# Designing a minibinder against the RelE toxin of Methanosphaera stadtmanae

The target is RelE, the toxin half of a toxin-antitoxin pair, from the archaeon Methanosphaera stadtmanae. The binder is a 90-residue minibinder.

Target sequence: MIKKDEFTFQNFKGFDKDLRNIRKKCPSLDEDLKGFKAALTVDIKHNAYRVPTNTEKYSKVNKIHSKHYNAYVCKRFRCMESNKGAGQTPFRLTFIYNAEESIIYFIQFYFKGNAEKEDFSKLKTAINILEKKYYY

Starting design: HLSLGQQLQRALIEAVENKKPLSLLVRIYNNFDNYQDQVDQIQLEEQQDRQRQQQGQPDDGAERRRRQRQRRRRKLDPETARQLRILQQQ

This is the structural model for those sequences.
């Protein structure tokens, strides 16, 4: 079966609120997110249509998955306009990926220092909602 | 004026929009902080050693630190260095 060359990106409920909060600390966010989408597309295509988790950029959330979706955290989102070019950025971005449909849903966007350890509950909720829609 | 990171980002977005080969740009984009941080650390350590030498203090660790820096320079990704130079010349 031929894989799609283009990926669909969608924002899950609550992600736009996260973007508004991040924009306060990252004025270049819209352009940076466009760059992130471009890089993620290539990273997946060059790794046999799977998110590469053997690097420092992406981690799989192993406890949170379903038949059609896997969950990931990006640990290296860069805010270019802040001129913090050295070292690791404090931003964390979570997403859910469906390889068969080439769809990526953004779920959460937060600061590492402000992260709640219960971010997994939002990922679980999103996967449950998305799997239900898949069977209708 | 755009920073080097912004230039990389613009080049990546343009390459996606024009369907150009992307693998090298994405590799550089993903590794930019780490590469630049290593270069900055090497340069800082060299500056610190020059200051110790100018002060005339005995320094038993100077050769070890110099060898470690040489090993780190040899491990720097040469393709990332080449592409960054190309971007800076534009």
């Amino acid at each position: 079966m031929i894989k799609k060359d283009e990926f669909t990106f969608q924002n899950f409920k609550g992600f736009d609120k996260d973007l508004r909060n991040i924009r306060k600390k990252c004025p270049s966010l819209d352009e940076d997110l466009k760059g992130f989408k471009a890089a993620l597309t290539v990273d997946i295509k060059h790794n046999a249509y799977r998110v590469p988790t053997n690097t420092e950029k992406y981690s799989k959330v192993n406890k949170i998955h379903s038949k059609h979706y896997n969950a990931y955290v990006c640990k290296r989102f860069r805010c270019m306009e802040s001129n913090k070019g050295a070292g690791q950025t404090p931003f964390r971005l979570t997403f859910i990926y469906n390889a068969e449909e080439s769809i990526i849903y953004f779920i959460q966007f937060y600061f590492k220092g402000n992260a709640e350890k219960e971010d997994f509950s939002k990922l679980k909720t999103a996967i449950n909602i998305l799997e239900k829609k898949y069977y209708y | 004026h755009l920073s080097l990171g912004q230039q990389l980002q613009r080049a990546l977005i343009e390459a996606v929009e024009n369907k150009k080969p992307l693998s090298l740009l994405v590799r550089i984009y993903n590794n930019f902080d780490n590469y630049q941080d290593q270069v900055d650390q090497i340069q800082l350590e060299e500056q610190q050693d020059r200051q110790r030498q100018q002060q005339g203090q005995p320094d038993d660790g100077a050769e070890r630190r110099r060898r470690q820096r040489q090993r780190r320079r040899r491990k720097l990704d040469p393709e990332t260095a080449r592409q960054l130079r190309i971007l800076q010349q534009q």

The site on the target is mostly helical. Ala38, Ala39 and Val42 form a small greasy strip, with charged residues around it: Glu31, Asp32, Lys34, Asp43 and Lys45. Loops add Glu6, Lys57, Arg78, Met80 and Glu81. The binder lays its helices 1 and 2 against this surface, while its helix 3 sits away from it.

Structures and changes in binding alike are predicted here, not measured. Each round edits the running best, which changes only when an edit is carried forward.

## 1. Aspartate 37 to proline

Problem: Should I expect aspartate 37 to proline, in the binder's helix 2, to leave binding to the target intact, or change it?

Solution: Change it, for the better, and by a large predicted margin. The edit is carried forward. Asp37 only grazes the target's Ala86, and Pro37 has no lasting contact at all. Nearby, binder Tyr29 gains a hydrogen bond to the backbone of target Phe36. Proline stiffens a chain, so the gain may come from a steadier binder, though the contacts don't settle it.

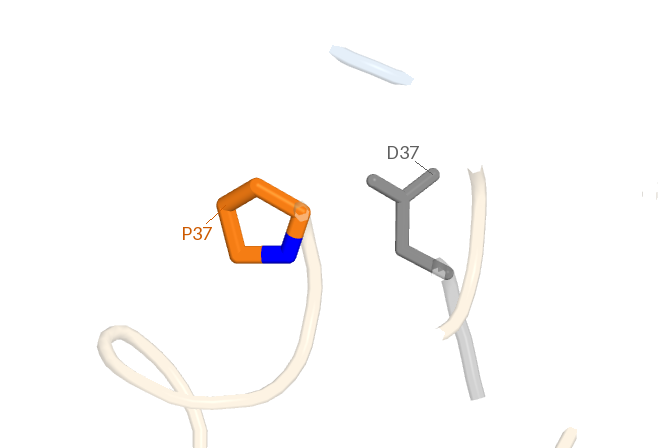
Aspartate 37 to proline, old side chain gray and new one orange; no target residue, which would be blue, is close enough to be drawn. Only one of the repeated predictions is pictured each time, with dashes for its possible hydrogen bonds; the description keeps to bonds found in a majority of the models.

## 2. Glutamine 9 to asparagine, with asparagine 30 to aspartate

Problem: If glutamine 9 to asparagine (helix 1) and asparagine 30 to aspartate (helix 2) were adopted together, would the pair be worth keeping for binding purposes?

Solution: No, predicted binding declines with it, and the running best stands. Gln9 lies against the target's Glu31, Gly35 and Met80 and hydrogen-bonds to Asp32 and the backbone of Glu31. Asn9 keeps only the Asp32 bond, plausibly because it is shorter. Asp30 gains a salt bridge with target Lys57 but also sits near Asp43, which is negative too. The round can't divide the blame.

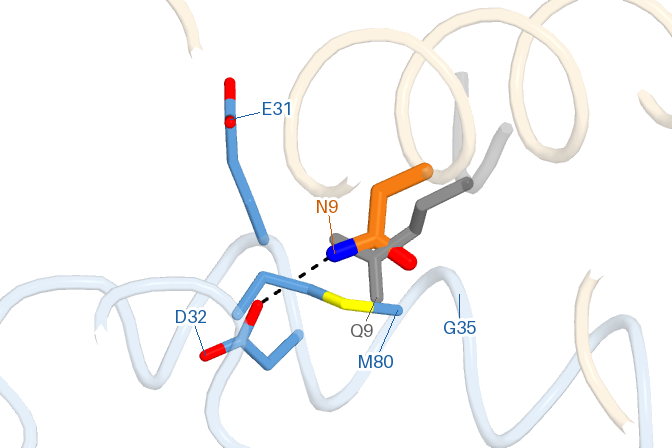
Glutamine 9 to asparagine, with the target's Glu31, Asp32, Gly35 and Met80.

## 3. Leucine 22 to phenylalanine, with lysine 75 to arginine

Problem: When comparing with the running best, could you kindly tell me if the version with leucine 22 to phenylalanine (helix 2) and lysine 75 to arginine (helix 3) has improved binding to the target?

Solution: Yes, predicted binding has improved, and both edits are carried forward. Leu22 and Phe22 both rest on the target's Val42. Phe22 offers a larger greasy surface, which may help there. Residue 75 has no lasting contact before or after, so its share is unknown.

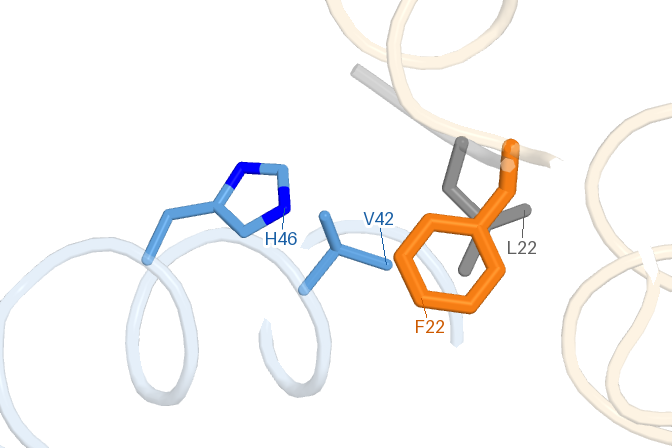
Leucine 22 to phenylalanine, with the target's Val42 and His46.

## 4. Phenylalanine 32 to glycine

Problem: If we make phenylalanine 32 to glycine, in helix 2, do we lose affinity?

Solution: Yes, predicted affinity falls, and steeply. The running best is unchanged. Phe32 lies against the target's Arg78. Glycine has no side chain to replace that contact, which probably matters, but the model of this variant is too uncertain to show what happens instead.

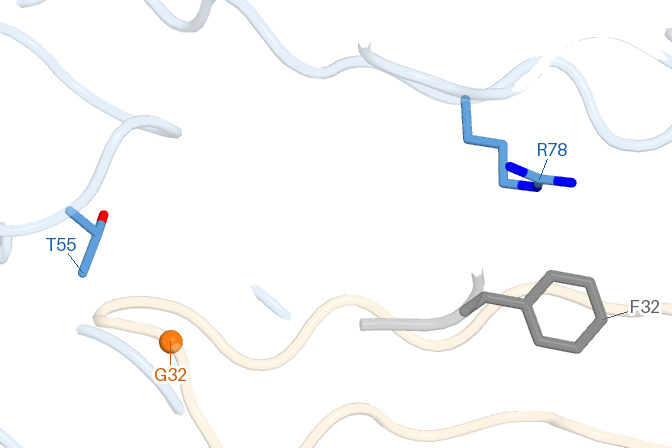
Phenylalanine 32 to glycine, laid onto the earlier design's pose, with the target's Thr55 and Arg78.

## 5. Glutamine 6 to lysine, with glutamine 9 to arginine

Problem: Should I expect glutamine 6 to lysine and glutamine 9 to arginine, both in helix 1, to leave binding to the target intact, or change it?

Solution: Leave it intact, by prediction; the pair is not carried forward. Lys6 turns a slight touch into a salt bridge with target Glu81 and contact with Met80. Arg9 pairs with Asp32 and keeps Glu31 and Met80, but gives up Gly35. Elsewhere, binder Val26 loses Ala39 and Val42. New charge pairs may simply be offsetting lost greasy contact.

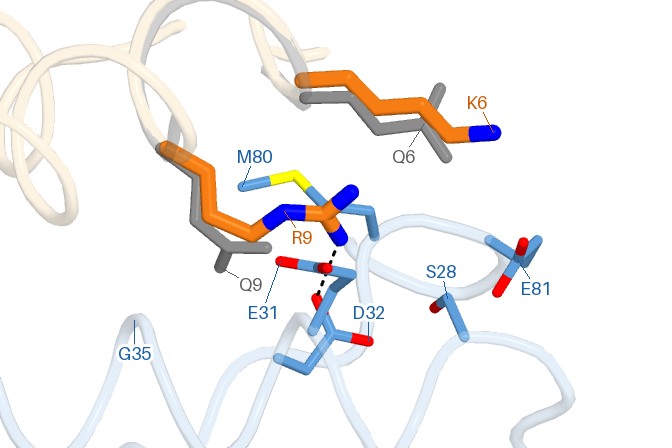
Glutamine 9 to arginine and glutamine 6 to lysine, with the target's Glu31, Asp32, Met80 and Glu81 among the residues drawn.

## 6. Glycine 5 to phenylalanine, with glutamine 9 to asparagine

Problem: If glycine 5 to phenylalanine and glutamine 9 to asparagine, both in helix 1, were adopted, would they be worth keeping for binding purposes?

Solution: No, predicted binding declines with them, and the running best stays. Phe5 does reach the target's Arg78 and Met80, where Gly5 scarcely meets Met80. Asn9 keeps its hydrogen bond to the backbone of Glu31 but loses the one to Asp32 and its packing. Shorter Asn9 may cost more than Phe5 brings, though the two edits aren't separated.

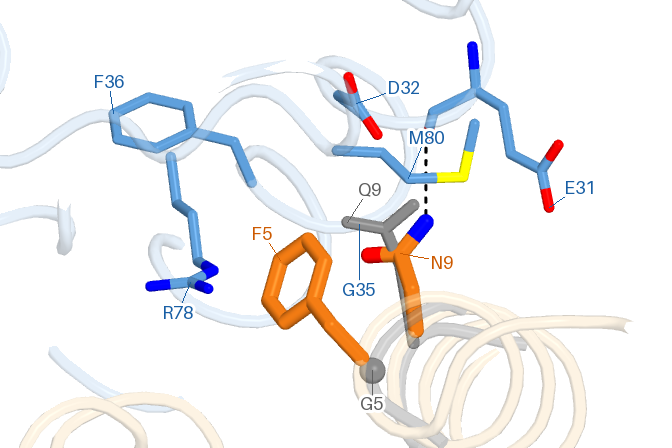
Glutamine 9 to asparagine and glycine 5 to phenylalanine, with the target's Glu31, Asp32, Arg78 and Met80 among the residues drawn.

## 7. Glutamine 9 to lysine

Problem: When comparing with the running best, could you kindly tell me if the glutamine 9 to lysine version, changed in helix 1, has improved binding to the target?

Solution: No, predicted binding has declined, and by a wide margin. The running best holds. Gln9 brings two hydrogen bonds and contact with Glu31, Gly35 and Met80; for Lys9 the model settles on no trustworthy pose. Positive charge alone is a poor explanation, since Arg9 held level in round 5 alongside Lys6. The contacts leave this one open.

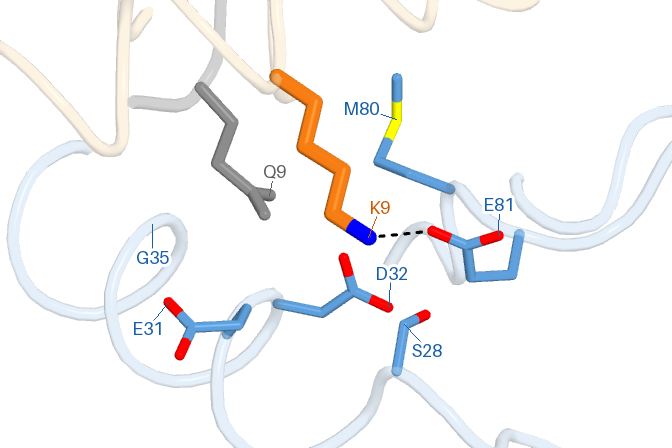
Glutamine 9 to lysine, with the target's Glu31, Asp32, Gly35 and Met80 among the residues drawn.

## 8. Phenylalanine 32 to methionine

Problem: If we make phenylalanine 32 to methionine, in helix 2, do we lose affinity?

Solution: Yes, predicted affinity falls, though less drastically than with glycine here. The edit is dropped. Met32 still lies against target Arg78, so greasy contact alone isn't enough. An aromatic ring can stack on arginine's charged group in a way methionine cannot, which may be the difference. Tyr29 also loses its bond to the backbone of Phe36.

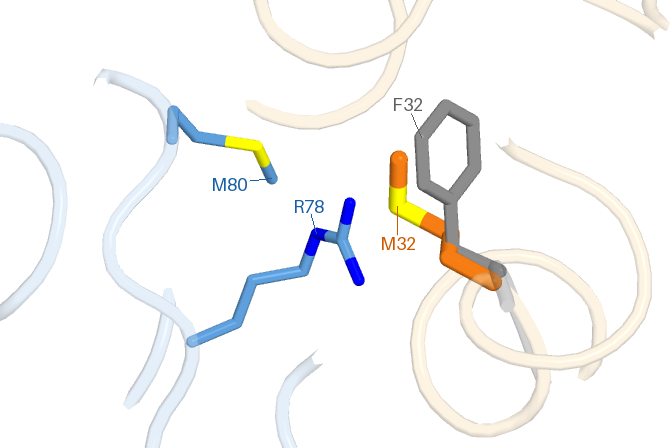
Phenylalanine 32 to methionine, with the target's Arg78 and Met80.

## 9. Leucine 12 to lysine

Problem: Should I expect leucine 12 to lysine, in helix 1, to leave binding to the target intact, or change it?

Solution: Change it, for the worse, and heavily so by prediction. The running best remains. Leu12 rests on the target's Ala39, part of the greasy strip. A charged lysine is a likely misfit there, but the variant has no reliable pose to confirm it.

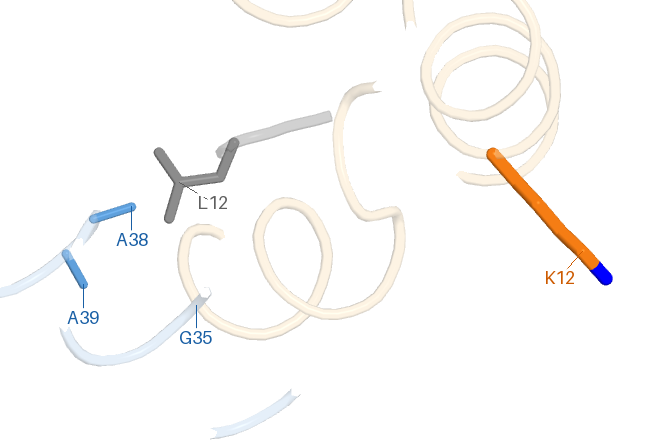
Leucine 12 to lysine, laid onto the earlier design's pose, with the target's Gly35, Ala38 and Ala39.

## 10. Glutamine 9 to valine, with valine 16 to phenylalanine

Problem: If glutamine 9 to valine and valine 16 to phenylalanine, both in helix 1, were adopted, would they be worth keeping for binding purposes?

Solution: No, predicted binding declines sharply with them, and they are set aside. Val9 cannot hydrogen-bond through its side chain and keeps only the target's Met80. Phe16 spreads from Ala38 to Lys37 and Thr41 as well. The pose shifts, and Val26 loses Ala39 and Val42. Lost polar contact at 9 may contribute, but the edits can't be told apart.

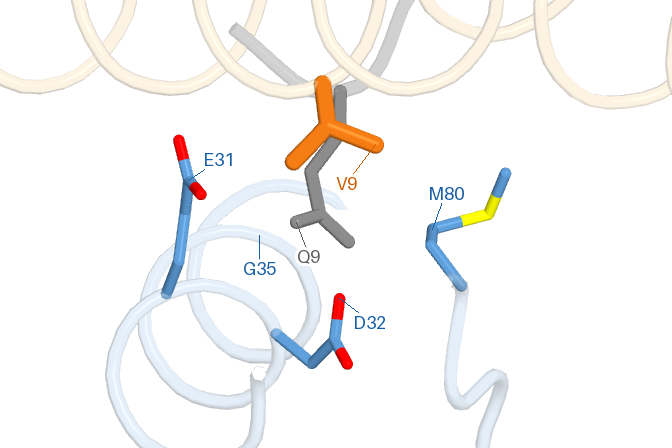
Glutamine 9 to valine, with the target's Glu31, Asp32, Gly35 and Met80.

## 11. Valine 16 to threonine, with tyrosine 29 to histidine

Problem: When comparing with the running best, could you kindly tell me if the version with valine 16 to threonine (helix 1) and tyrosine 29 to histidine (helix 2) has improved binding to the target?

Solution: No, predicted binding is on a par, so the running best is kept. Thr16 touches target Ala38 just as Val16 does. His29 trades Met80 and the backbone of Phe36 for Val42 and a hydrogen bond to Asp43. The pose shifts, and Gln9 loses some contacts. Both new side chains can be polar and greasy by turns, which may be why little changes.

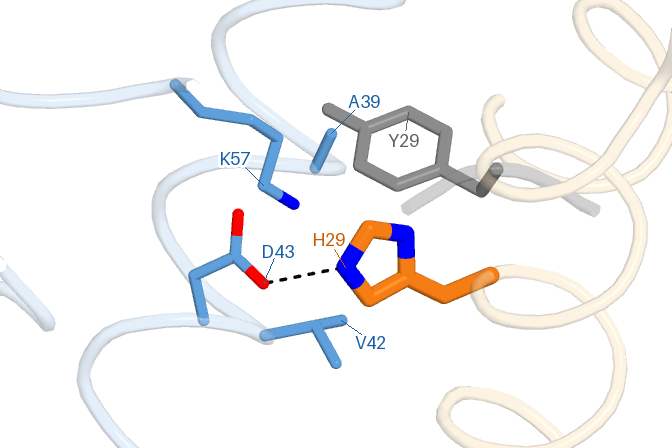
Tyrosine 29 to histidine, old binder laid onto the new pose, with the target's Ala39, Val42, Asp43 and Lys57.

## 12. Proline 78 to alanine

Problem: If we make proline 78 to alanine, in helix 3, do we lose affinity?

Solution: No, we gain it, by prediction, and the edit is carried forward. Neither side chain has a lasting contact with the target. Alanine suits a helix better than proline, so a steadier helix 3 is a reasonable guess. The pose shifts too: binder Gln6 now hydrogen-bonds to target Glu81 and Arg10 pairs with Glu31, while Gln9 loses Met80.

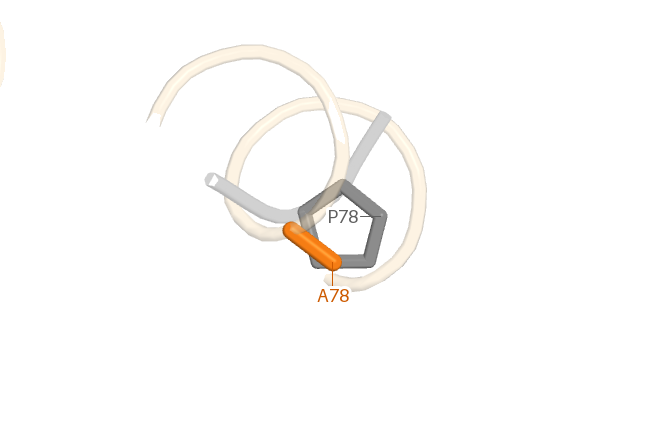
Proline 78 to alanine, old binder laid onto the new pose, with no target residue close enough to be drawn.

## 13. Aspartate 33 to glutamate

Problem: Should I expect aspartate 33 to glutamate, in helix 2, to leave binding to the target intact, or change it?

Solution: Leave it intact, as far as the prediction goes; the running best is unchanged. Asp33 forms a salt bridge with the target's Lys57, and Glu33, with the same charge but a longer side chain, has no lasting contact. Losing the pair at no visible cost suggests it contributes little.

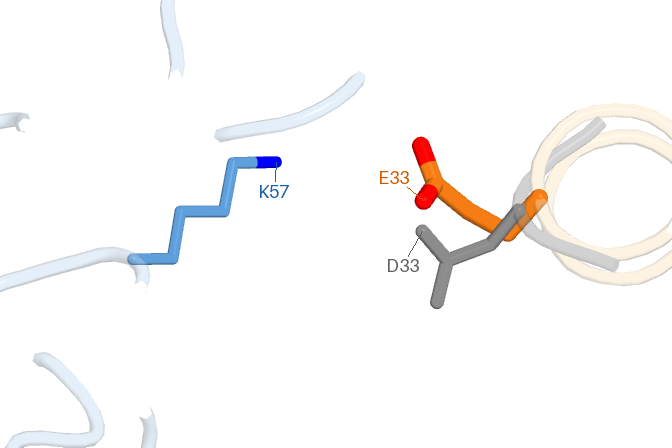
Aspartate 33 to glutamate, with the target's Lys57.

## 14. Phenylalanine 22 to valine

Problem: If phenylalanine 22 to valine, in helix 2, were adopted, would it be worth keeping for binding purposes?

Solution: No, predicted binding declines with it, by a large margin, and Phe22 stays. Phe22 now covers the target's Val42, Lys45 and His46; Val22 reaches only Val42. The smaller side chain probably leaves too much uncovered. Gln6 also loses its bond to Glu81, and Tyr29 its contact with Val42.

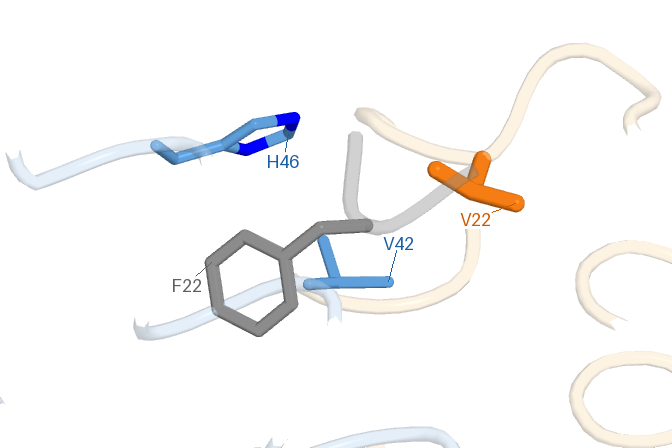
Phenylalanine 22 to valine, old binder laid onto the new pose, with the target's Val42 and His46.

## 15. Valine 26 to isoleucine

Problem: When comparing with the running best, could you kindly tell me if the valine 26 to isoleucine version, changed in helix 2, has improved binding to the target?

Solution: No, predicted binding is on a par, and the edit is not carried forward. Val26 only skims the target's Val42 and His46, while the slightly larger Ile26 sits firmly on both. Against that, Gln6 loses its hydrogen bond to Glu81, which may cancel the benefit.

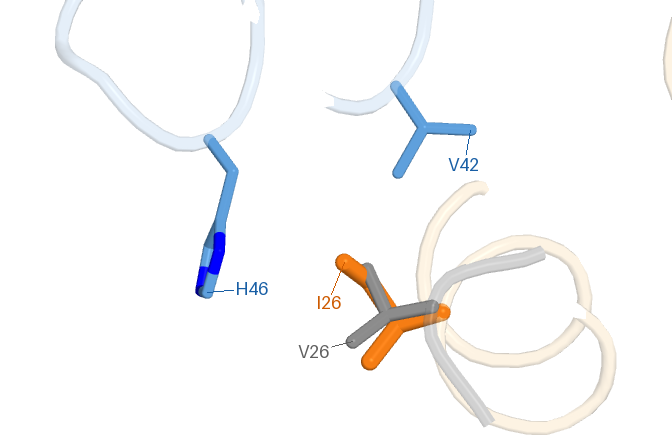
Valine 26 to isoleucine, with the target's Val42 and His46.

## 16. Leucine 25 to alanine, with aspartate 33 to phenylalanine

Problem: If we make leucine 25 to alanine and aspartate 33 to phenylalanine, both in helix 2, do we lose affinity?

Solution: No, we gain it, by prediction, and both edits are carried forward. Ala25 nearly lets go of the target's Val42. Phe33 gives up the salt bridge with Lys57 and settles on Ala39, while Val16 adds Thr41. Greasy contact at 33 may outweigh what is lost, but the pair was not tested apart.

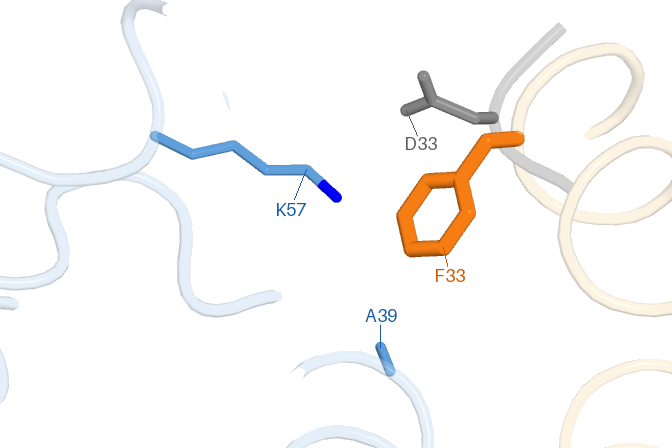
Aspartate 33 to phenylalanine, with the target's Ala39 and Lys57.

## 17. Isoleucine 13 to glutamate

Problem: Should I expect isoleucine 13 to glutamate, in helix 1, to leave binding to the target intact, or change it?

Solution: Change it, for the worse, and greatly so by prediction. The running best stands. Ile13 nestles against the target's Glu31, Lys34 and Gly35. Glu13 brings negative charge close to Glu31, a likely problem, though no dependable pose shows where it goes.

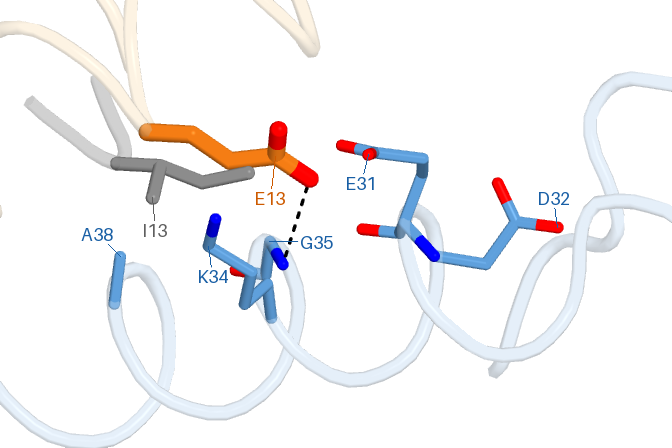
Isoleucine 13 to glutamate, with the target's Glu31, Lys34 and Gly35 among the residues drawn.

## What this target wants from a binder

The overall best is the design from round 16, predicted to bind far better than the start. It carries Pro37, Phe22, Arg75, Ala78, Ala25 and Phe33.

Final design: HLSLGQQLQRALIEAVENKKPFSLAVRIYNNFFNYQPQVDQIQLEEQQDRQRQQQGQPDDGAERRRRQRQRRRRRLDAETARQLRILQQQ

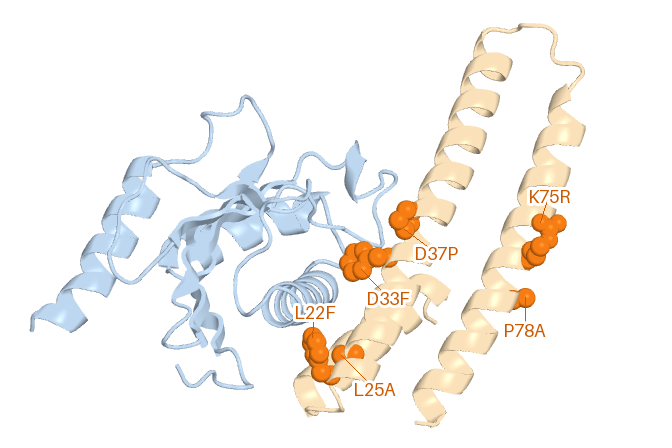
The whole final complex, target pale blue and binder pale orange, with side chains that differ from the start as orange spheres.

The predictions favor a greasy core with polar edges. In helix 1, Leu12 and Ile13 should stay greasy: lysine at 12 and glutamate at 13 both fare far worse. Val16 sits on the target's Ala38 and Thr41, and threonine seems tolerated there. Gln9 is best left alone, since no replacement tried gains anything, though most came with a second edit.

In helix 2, a large aromatic side chain suits position 22, over Val42, Lys45 and His46, and position 32, beside Arg78 and Met80. Avoid shrinking either. Phe33 on Ala39 looks promising, but arrived together with Ala25. Tyr29 contacts Ala39, Val42, Asp43 and Lys57.

Around the rim, charge should oppose charge: Arg10 meets the target's Glu31, Lys19 meets Glu6, and Asp40 meets Arg78. These pairs are seen in the model, not tested by edits. Finally, look beyond the interface: Pro37 and Ala78 both help in prediction without lasting contacts of their own.